The target was an IS200/IS605 family transposase from Prevotellaceae, or possibly one domain of it: MSYTQLMYHIVIGTRSHRPVIDQNYERELYSYILSFTKNKNGHLYRVGGMPNHVHLLVGLPSTLTVADFVRMLKISTNNFMKEHQPEFPMFEGWRSEYFAATCSLREKDKIIEYIKNQKTHHAKVCFKDELKQLLEEYGISYNEDYL

The starting design was a 94-residue minibinder: SPASRQLASLLSQFMRVGGLSPIIRKLLRELAKAKTKKERKRAIKRARRRAEAAGEDEDDEDELVIDLLEDAVDEVSESDDDELAELLSSVPSQ

Modelled complex:
């Protein structure tokens, strides 16, 4: 095996950014994401978010692409929330677009802290503006009208 | 109560997760046996102290699990202690 450390900050959002992940039940979703990640031989450093989006800081094996991980994550969590309809009654799926950026070990603690403080952060910043800031920070081209 | 059912569900879910550290597995067993909110908070505090002594990667996963469990414990009212104890009596032990 080669020596790899492939760590990613991933953000997925709910369809139309609707706030449908109830904060009283998000812990069950996050626990499920931990189990999912371990089953894919990944390492989940942190998960957190708001009713309309989820952040992960995750290490993945070199044999698993970010695209495949995110696709499977969306399918699996979509099924989980549909099976838990009383807790997530308005969940209608995830957006197709996602944010992903590589992260160094030096950035790990900063990003973990950012994810831990999502509720405080979004007292001042909506998800669209957060996503714009992330895209600009990582130099990713985007069309503002499609955020 | 919804908070009591949520904590019981979360404990059941974590008990089925493979590869959790011995620190977390001990926390799960202590929470399943605890009868009061005070006992649950003490279990959380002990687990956090043990996790801080662990290695960096192990510490991060342990911290995530402890944070999720602490938030769930904090949501359960002391008036629900008997209900929660009954729910937890059906959770399998290792």
């Amino acid at each position: 095996m080669s020596y790899t450390q492939l760590m990613y900050h991933i953000v997925i959002g709910t369809r139309s950014h609707r706030p449908v992940i109830d904060q009283n039940y998000e812990r069950e979703l996050y626990s499920y994401i931990l189990s999912f990640t371990k089953n894919k031989n990944g390492h989940l450093y942190r998960v957190g978010g708001m009713p309309n989006h989820v952040h992960l800081l995750v290490g993945l094996p070199s044999t698993l692409t970010v695209a495949d991980f995110v696709r499977m994550l969306k399918i699996s969590t979509n099924n989980f929330m549909k099976e838990h309809q009383p807790e997530f009654p308005m969940f209608e799926g995830w957006r197709s677009e996602y944010f992903a950026a590589t992260c160094s070990l030096r950035e790990k603690d900063k990003i973990i802290e950012y994810i831990k403080n999502q509720k405080t952060h979004h007292a001042k910043v909506c998800f669209k503006d957060e996503l714009k800031q992330l895209l600009e920070e990582y130099g990713i081209s985007y069309n503002e009208d499609y955020l | 109560s919804p908070a009591s059912r949520q904590l019981a569900s979360l404990l059941s879910q974590f008990m089925r997760v493979g590869g959790l550290s011995p620190i977390i597995r001990k926390l799960l067993r202590e929470l399943a046996k605890a009868k009061t909110k005070k006992e649950r908070k003490r279990a959380i505090k002990r687990a956090r102290r043990r996790a801080e002594a662990a290695g960096e990667d192990e510490d991060d996963e342990d911290e995530l699990v402890i944070d999720l469990l602490e938030d769930a414990v904090d949501e359960v009212s002391e008036s629900d202690d008997d209900e929660l104890a009954e729910l937890l009596s059906s959770v399998p032990s290792q």

The site comprised a target helix running from Arg27 to Lys38, the loop before it, and a strand bearing Leu44 to Val47, with Glu87, Lys108 and Lys116 contributed by other helices. Binder helix 1 lay against target Arg27, Glu28 and Ser31. Binder helix 4 set Leu64 on the strand and Leu68 against target Tyr30, while its acidic residues met the target's lysines and arginines. All structures and outcomes here were computed, and binding was never measured. Each mutant was made from, and compared with, the best design so far, called the template.

## Mutant 1: S9R/D71E

S9R/D71E outperformed the starting design in silico and became the template. In helix 1, Ser9 had only grazed target Glu28, whereas the long, cationic Arg9 formed salt bridges with Glu28 and Glu87. In helix 4, Glu71 kept the aspartate's contact with target Arg27 and, being a methylene longer, added a salt bridge. Either replacement could have supplied the gain.

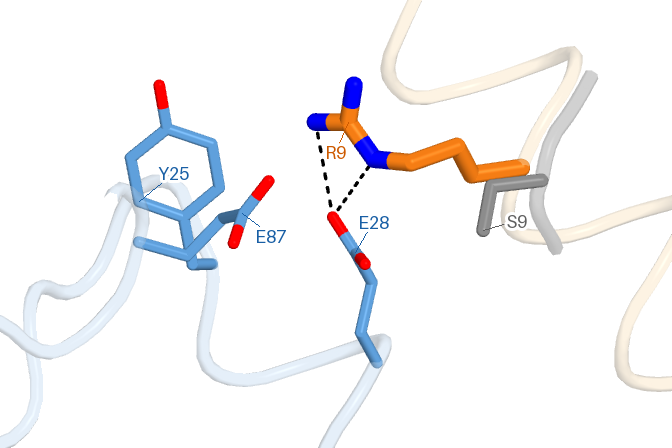
S9R beside target Tyr25, Glu28 and Glu87, with the old side chain gray, the new one orange and target residues blue. Each close-up shows one of several predicted models, with close polar atoms joined by dashes; the discussion ignores those that don't recur across predictions.

## Mutant 2: A72E

Predicted binding was unchanged by A72E, and the template stayed. Ala72 in helix 4 had scarcely reached target Arg27, and the glutamate formed a salt bridge with it. Binder Gln6, however, lost its hydrogen bonds to target Asn24 and Arg27, which may have offset the new pairing.

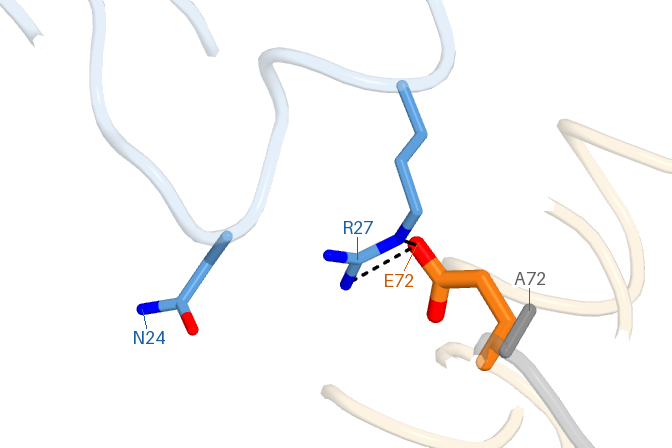
A72E with target Asn24 and Arg27.

## Mutant 3: E71K

The charge reversal E71K was predicted to be tolerated, but was not kept. Lys71 gave up the salt bridge to target Arg27 and most of the contact. That bridge therefore seemed dispensable, which pointed indirectly to Arg9 as the more useful replacement in the first mutant.

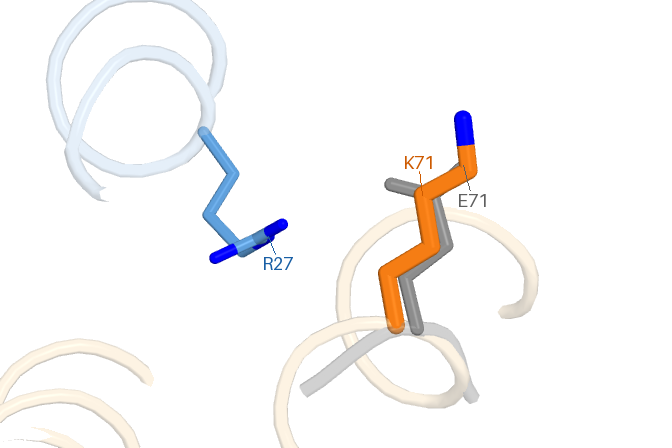
E71K next to target Arg27.

## Mutant 4: L68S/E75Q

L68S/E75Q was predicted to impair binding severely and was discarded. Leu68 in helix 4 had rested against target Arg27 and Tyr30, and the small, polar serine left that surface largely uncovered. Binder Leu64 also lost touch with target Val47. Lost hydrophobic packing was the likeliest cause, and a new hydrogen bond from Gln75 to target Arg27 did not compensate.

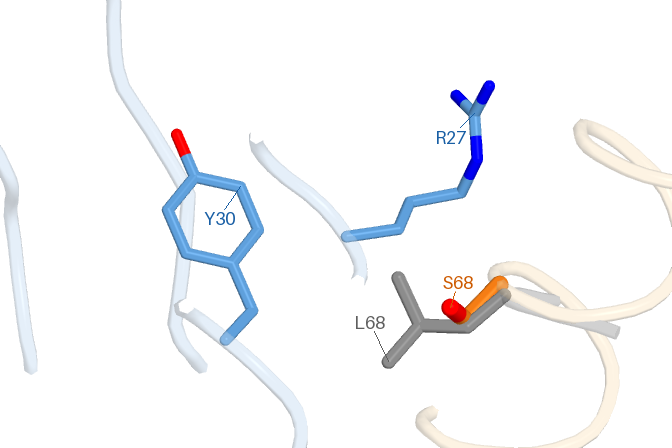
L68S with target Arg27 and Tyr30.

## Mutant 5: R9Y/F14T

With R9Y/F14T, predicted binding was greatly reduced, so the template stood. Tyr9 contacted target Glu28 and His84, but a neutral ring could not replace the arginine's salt bridges. Further along helix 1, Thr14 hardly reached target Ser31, which the phenylalanine had covered. The helix lost charge pairing and packing together, and their costs could not be separated.

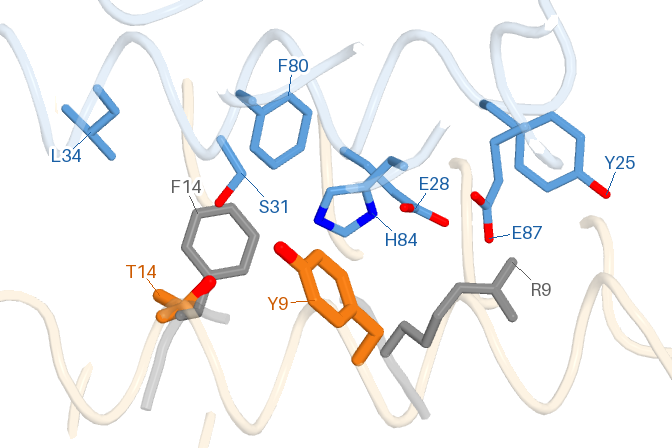
R9Y/F14T among target residues including Glu28, Ser31, His84 and Glu87.

## Mutant 6: D57R

D57R performed about as well as the template in silico and was not adopted. Asp57, in a binder loop, had only brushed target His43, and the arginine found no lasting partner. The position was probably too peripheral for its charge to matter.

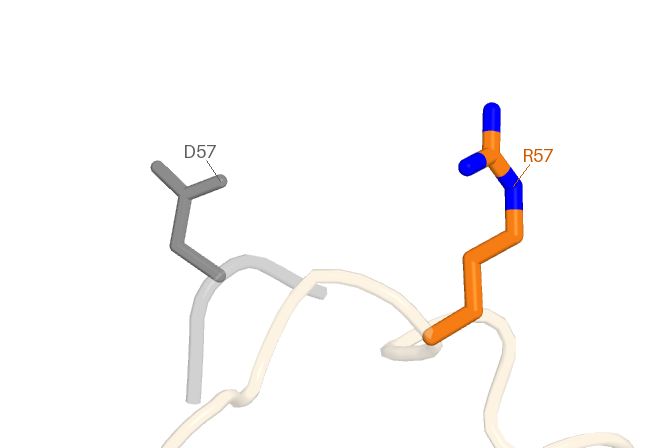
D57R, with the old binder laid onto the new pose and no target residue near enough to draw.

## Mutant 7: L10Y/L64M

L10Y/L64M underperformed by a wide margin in silico and was dropped. In helix 1, Tyr10 kept the leucine's contact with target Arg27 and extended to Glu28, against which binder Arg9 no longer packed. Met64 still touched target Leu44 and Arg46 but exchanged Val47 for Leu34. The tyrosine may have crowded Arg9, or the flexible methionine may have fitted the strand less well than the branched leucine.

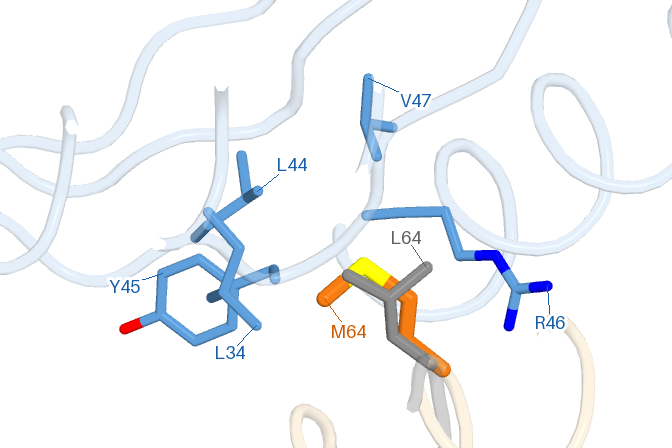
L64M with target Leu34 and Leu44 to Val47.

## Mutant 8: Q6N/D60Y

Q6N/D60Y was predicted to be highly damaging and was not retained. The shorter Asn6 lost the glutamine's hydrogen bonds to target Arg27 and the Asn24 backbone. In helix 4, Asp60 had lain against target Tyr45 and paired with Lys108. Tyr60 abandoned that salt bridge, spread along the target strand and hydrogen-bonded to the Val47 backbone. The binder shifted, and its Leu10 came off target Arg27, suggesting that the ring gained its contacts at the expense of the wider fit.

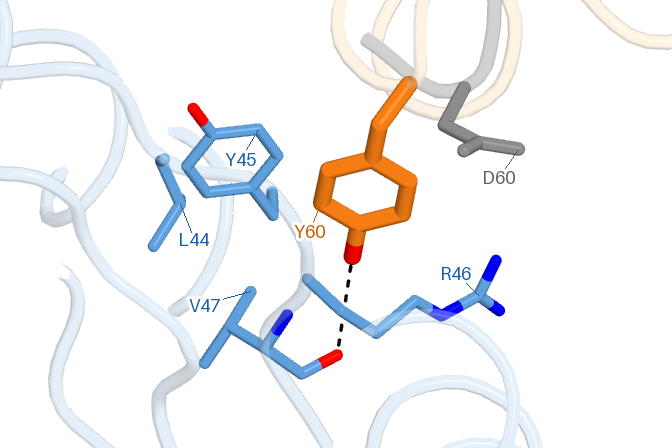
D60Y beside target Leu44 to Val47, with the old binder laid onto the new pose.

## Mutant 9: R9L/D60Y

Predicted binding was also sharply reduced by R9L/D60Y, leaving the template in place. Leu9 could not pair with target Glu28 or Glu87 and merely skimmed Phe80. Tyr60 again lay on the target strand, the pose again moved, and binder Leu10 again left target Arg27. The repetition implicated the tyrosine, although it was never tested alone.

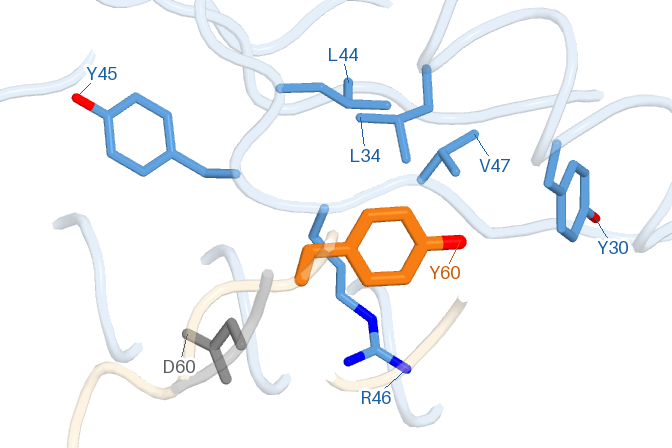
D60Y near target Leu34, Leu44, Arg46 and Val47, with the old binder superimposed on the new pose.

## Mutant 10: Q6P

Q6P was predicted to improve binding and was carried forward. Pro6 traded the glutamine's hydrogen bonds for packing against Asn24 and Tyr25 in the target loop, and binder Arg9 gained a hydrogen bond to target His84. Proline is readily accommodated near the start of a helix, and its rigid ring may have offered more than polar contacts that compete with water. Asn6 had lost the same bonds without gaining this packing.

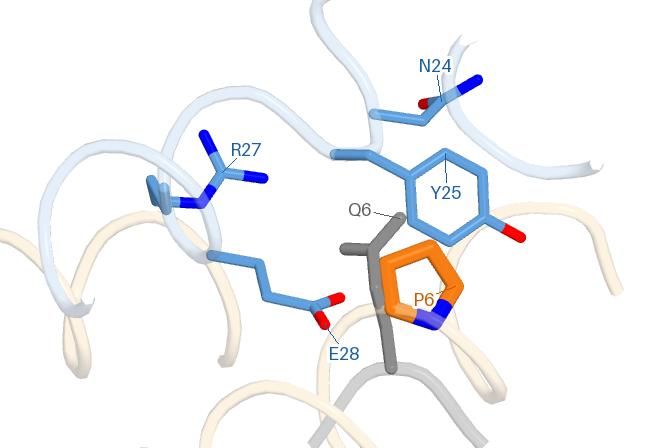
Q6P with target Asn24, Tyr25, Arg27 and Glu28.

## Mutant 11: E71R/A72Q

E71R/A72Q underperformed the new template in silico and was set aside. Gln72 added a hydrogen bond to target Arg27. Arg71 found target Glu26, but lost the glutamate's bridge to Arg27 and brought positive charge close to target Arg27 and Lys119. Since Lys71 had been tolerated, charge reversal alone was an unconvincing explanation. The arginine's particular placement may have mattered, as may the loss of contacts from binder Pro6 and Arg9 to target Asn24 and His84, respectively.

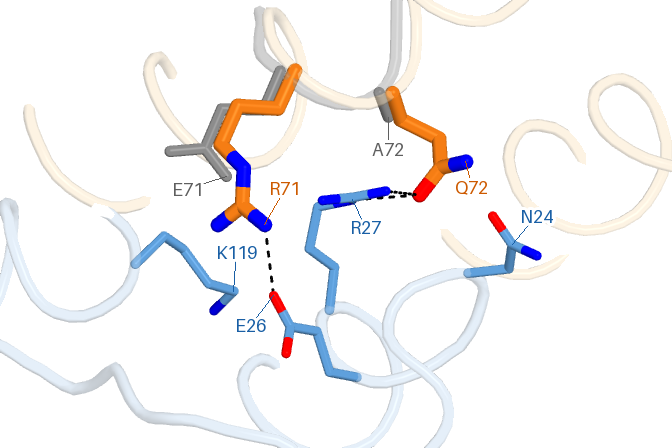
E71R/A72Q with target Asn24, Glu26, Arg27 and Lys119.

## Mutant 12: V17I

V17I left predicted binding essentially unchanged, so valine stayed. From the binder loop after helix 1, either side chain leaned on target Ser35 and Lys38, and the extra carbon reached no new partner.

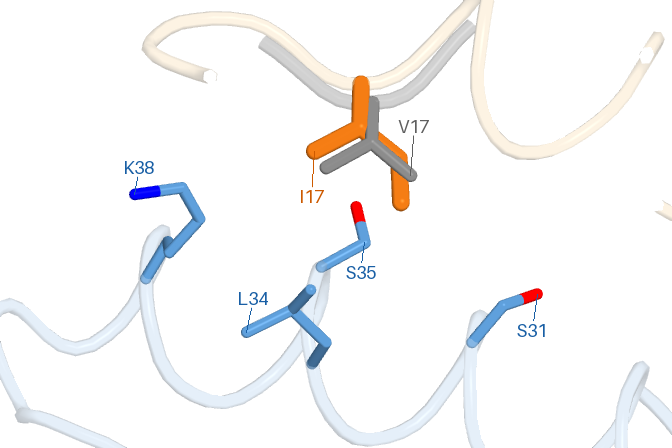
V17I with target Ser31, Leu34, Ser35 and Lys38.

## Mutant 13: P2T/D67M

P2T/D67M was predicted to impair binding and was rejected. Near the binder's amino terminus, Thr2 lost only a marginal contact with target Asn24. In helix 4, Met67 remained against target Arg46 but lacked the aspartate's salt bridges to Arg46 and Lys116. Removing an acid from this basic patch was the more plausible cause.

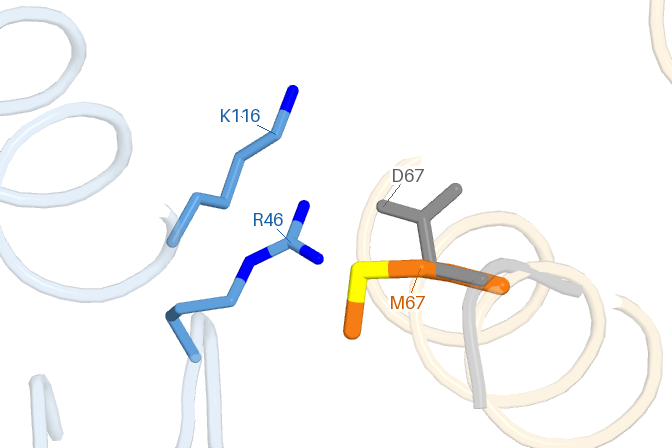
D67M with target Arg46 and Lys116.

## Mutant 14: Q13S/L84V

Q13S/L84V was predicted to be advantageous and became the template. Gln13 in helix 1 had lain against target Glu28, whereas Ser13 hydrogen-bonded to target Ser31, a bond that a short side chain can make with little loss of freedom. Binder position 84, in helix 5, made no stable target contact before or after. The contacts thus pointed to the serine, though an effect of Val84 on the binder's fold could not be excluded.

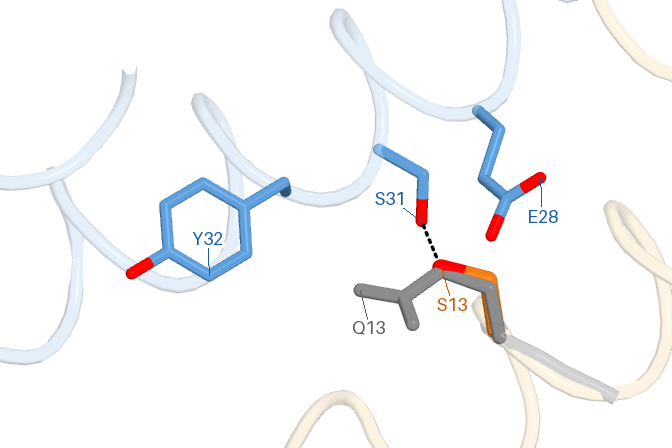
Q13S with target Glu28, Ser31 and Tyr32.

## Mutant 15: S4A

S4A was neutral in silico and was not taken up. Neither serine nor alanine at this helix 1 position engaged the target consistently.

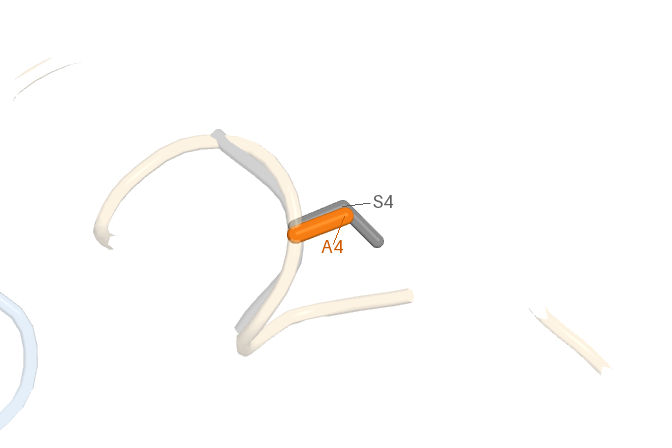
S4A, with no target residue close enough to draw.

## The final design and the target's preferences

The best design was mutant 14, carrying Q6P/S9R/Q13S/D71E/L84V. It far outperformed the starting design in silico, and its interface was predicted with confidence.

Its sequence was: SPASRPLARLLSSFMRVGGLSPIIRKLLRELAKAKTKKERKRAIKRARRRAEAAGEDEDDEDELVIDLLEEAVDEVSESDDDEVAELLSSVPSQ

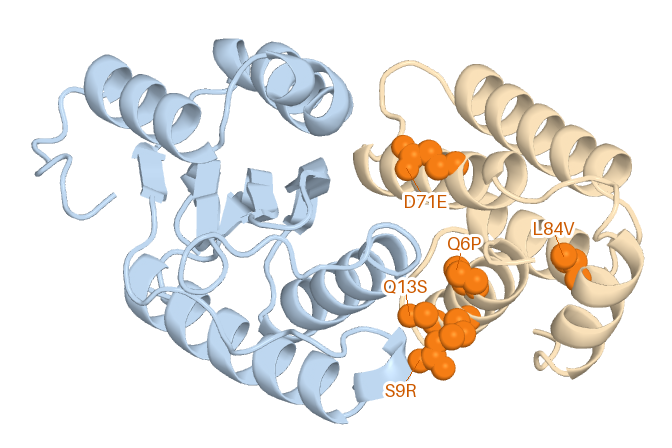
The final complex, with the target pale blue, the binder pale orange and side chains that differ from the start as orange spheres.

On binder helix 1, the predictions favored a proline at position 6 against target Asn24 and Tyr25, and a long cation at 9 for target Glu28 and Glu87. Binder Leu10 lay on target Arg27, while a small hydroxyl at 13 and an aromatic ring at 14 met target Ser31.

On helix 4, they favored leucines at 64 and 68, covering the target strand and Tyr30, surrounded by acids: Asp60 for target Lys108, Glu61 for Lys38, Glu63 for Lys116, and Asp67 for Arg46 and Lys116. Most of these preferences were inferred from paired replacements, and positions 61 and 63 were never varied.

Extra salt bridges to target Arg27 appeared to add little, as did the replacements at binder positions 4, 17 and 57. The predictions argued against mutants that removed the charge at 9 or 67, shrank Phe14 or Leu68, altered Leu10 and Leu64 together, or put a bulky ring at 60, even when new contacts formed.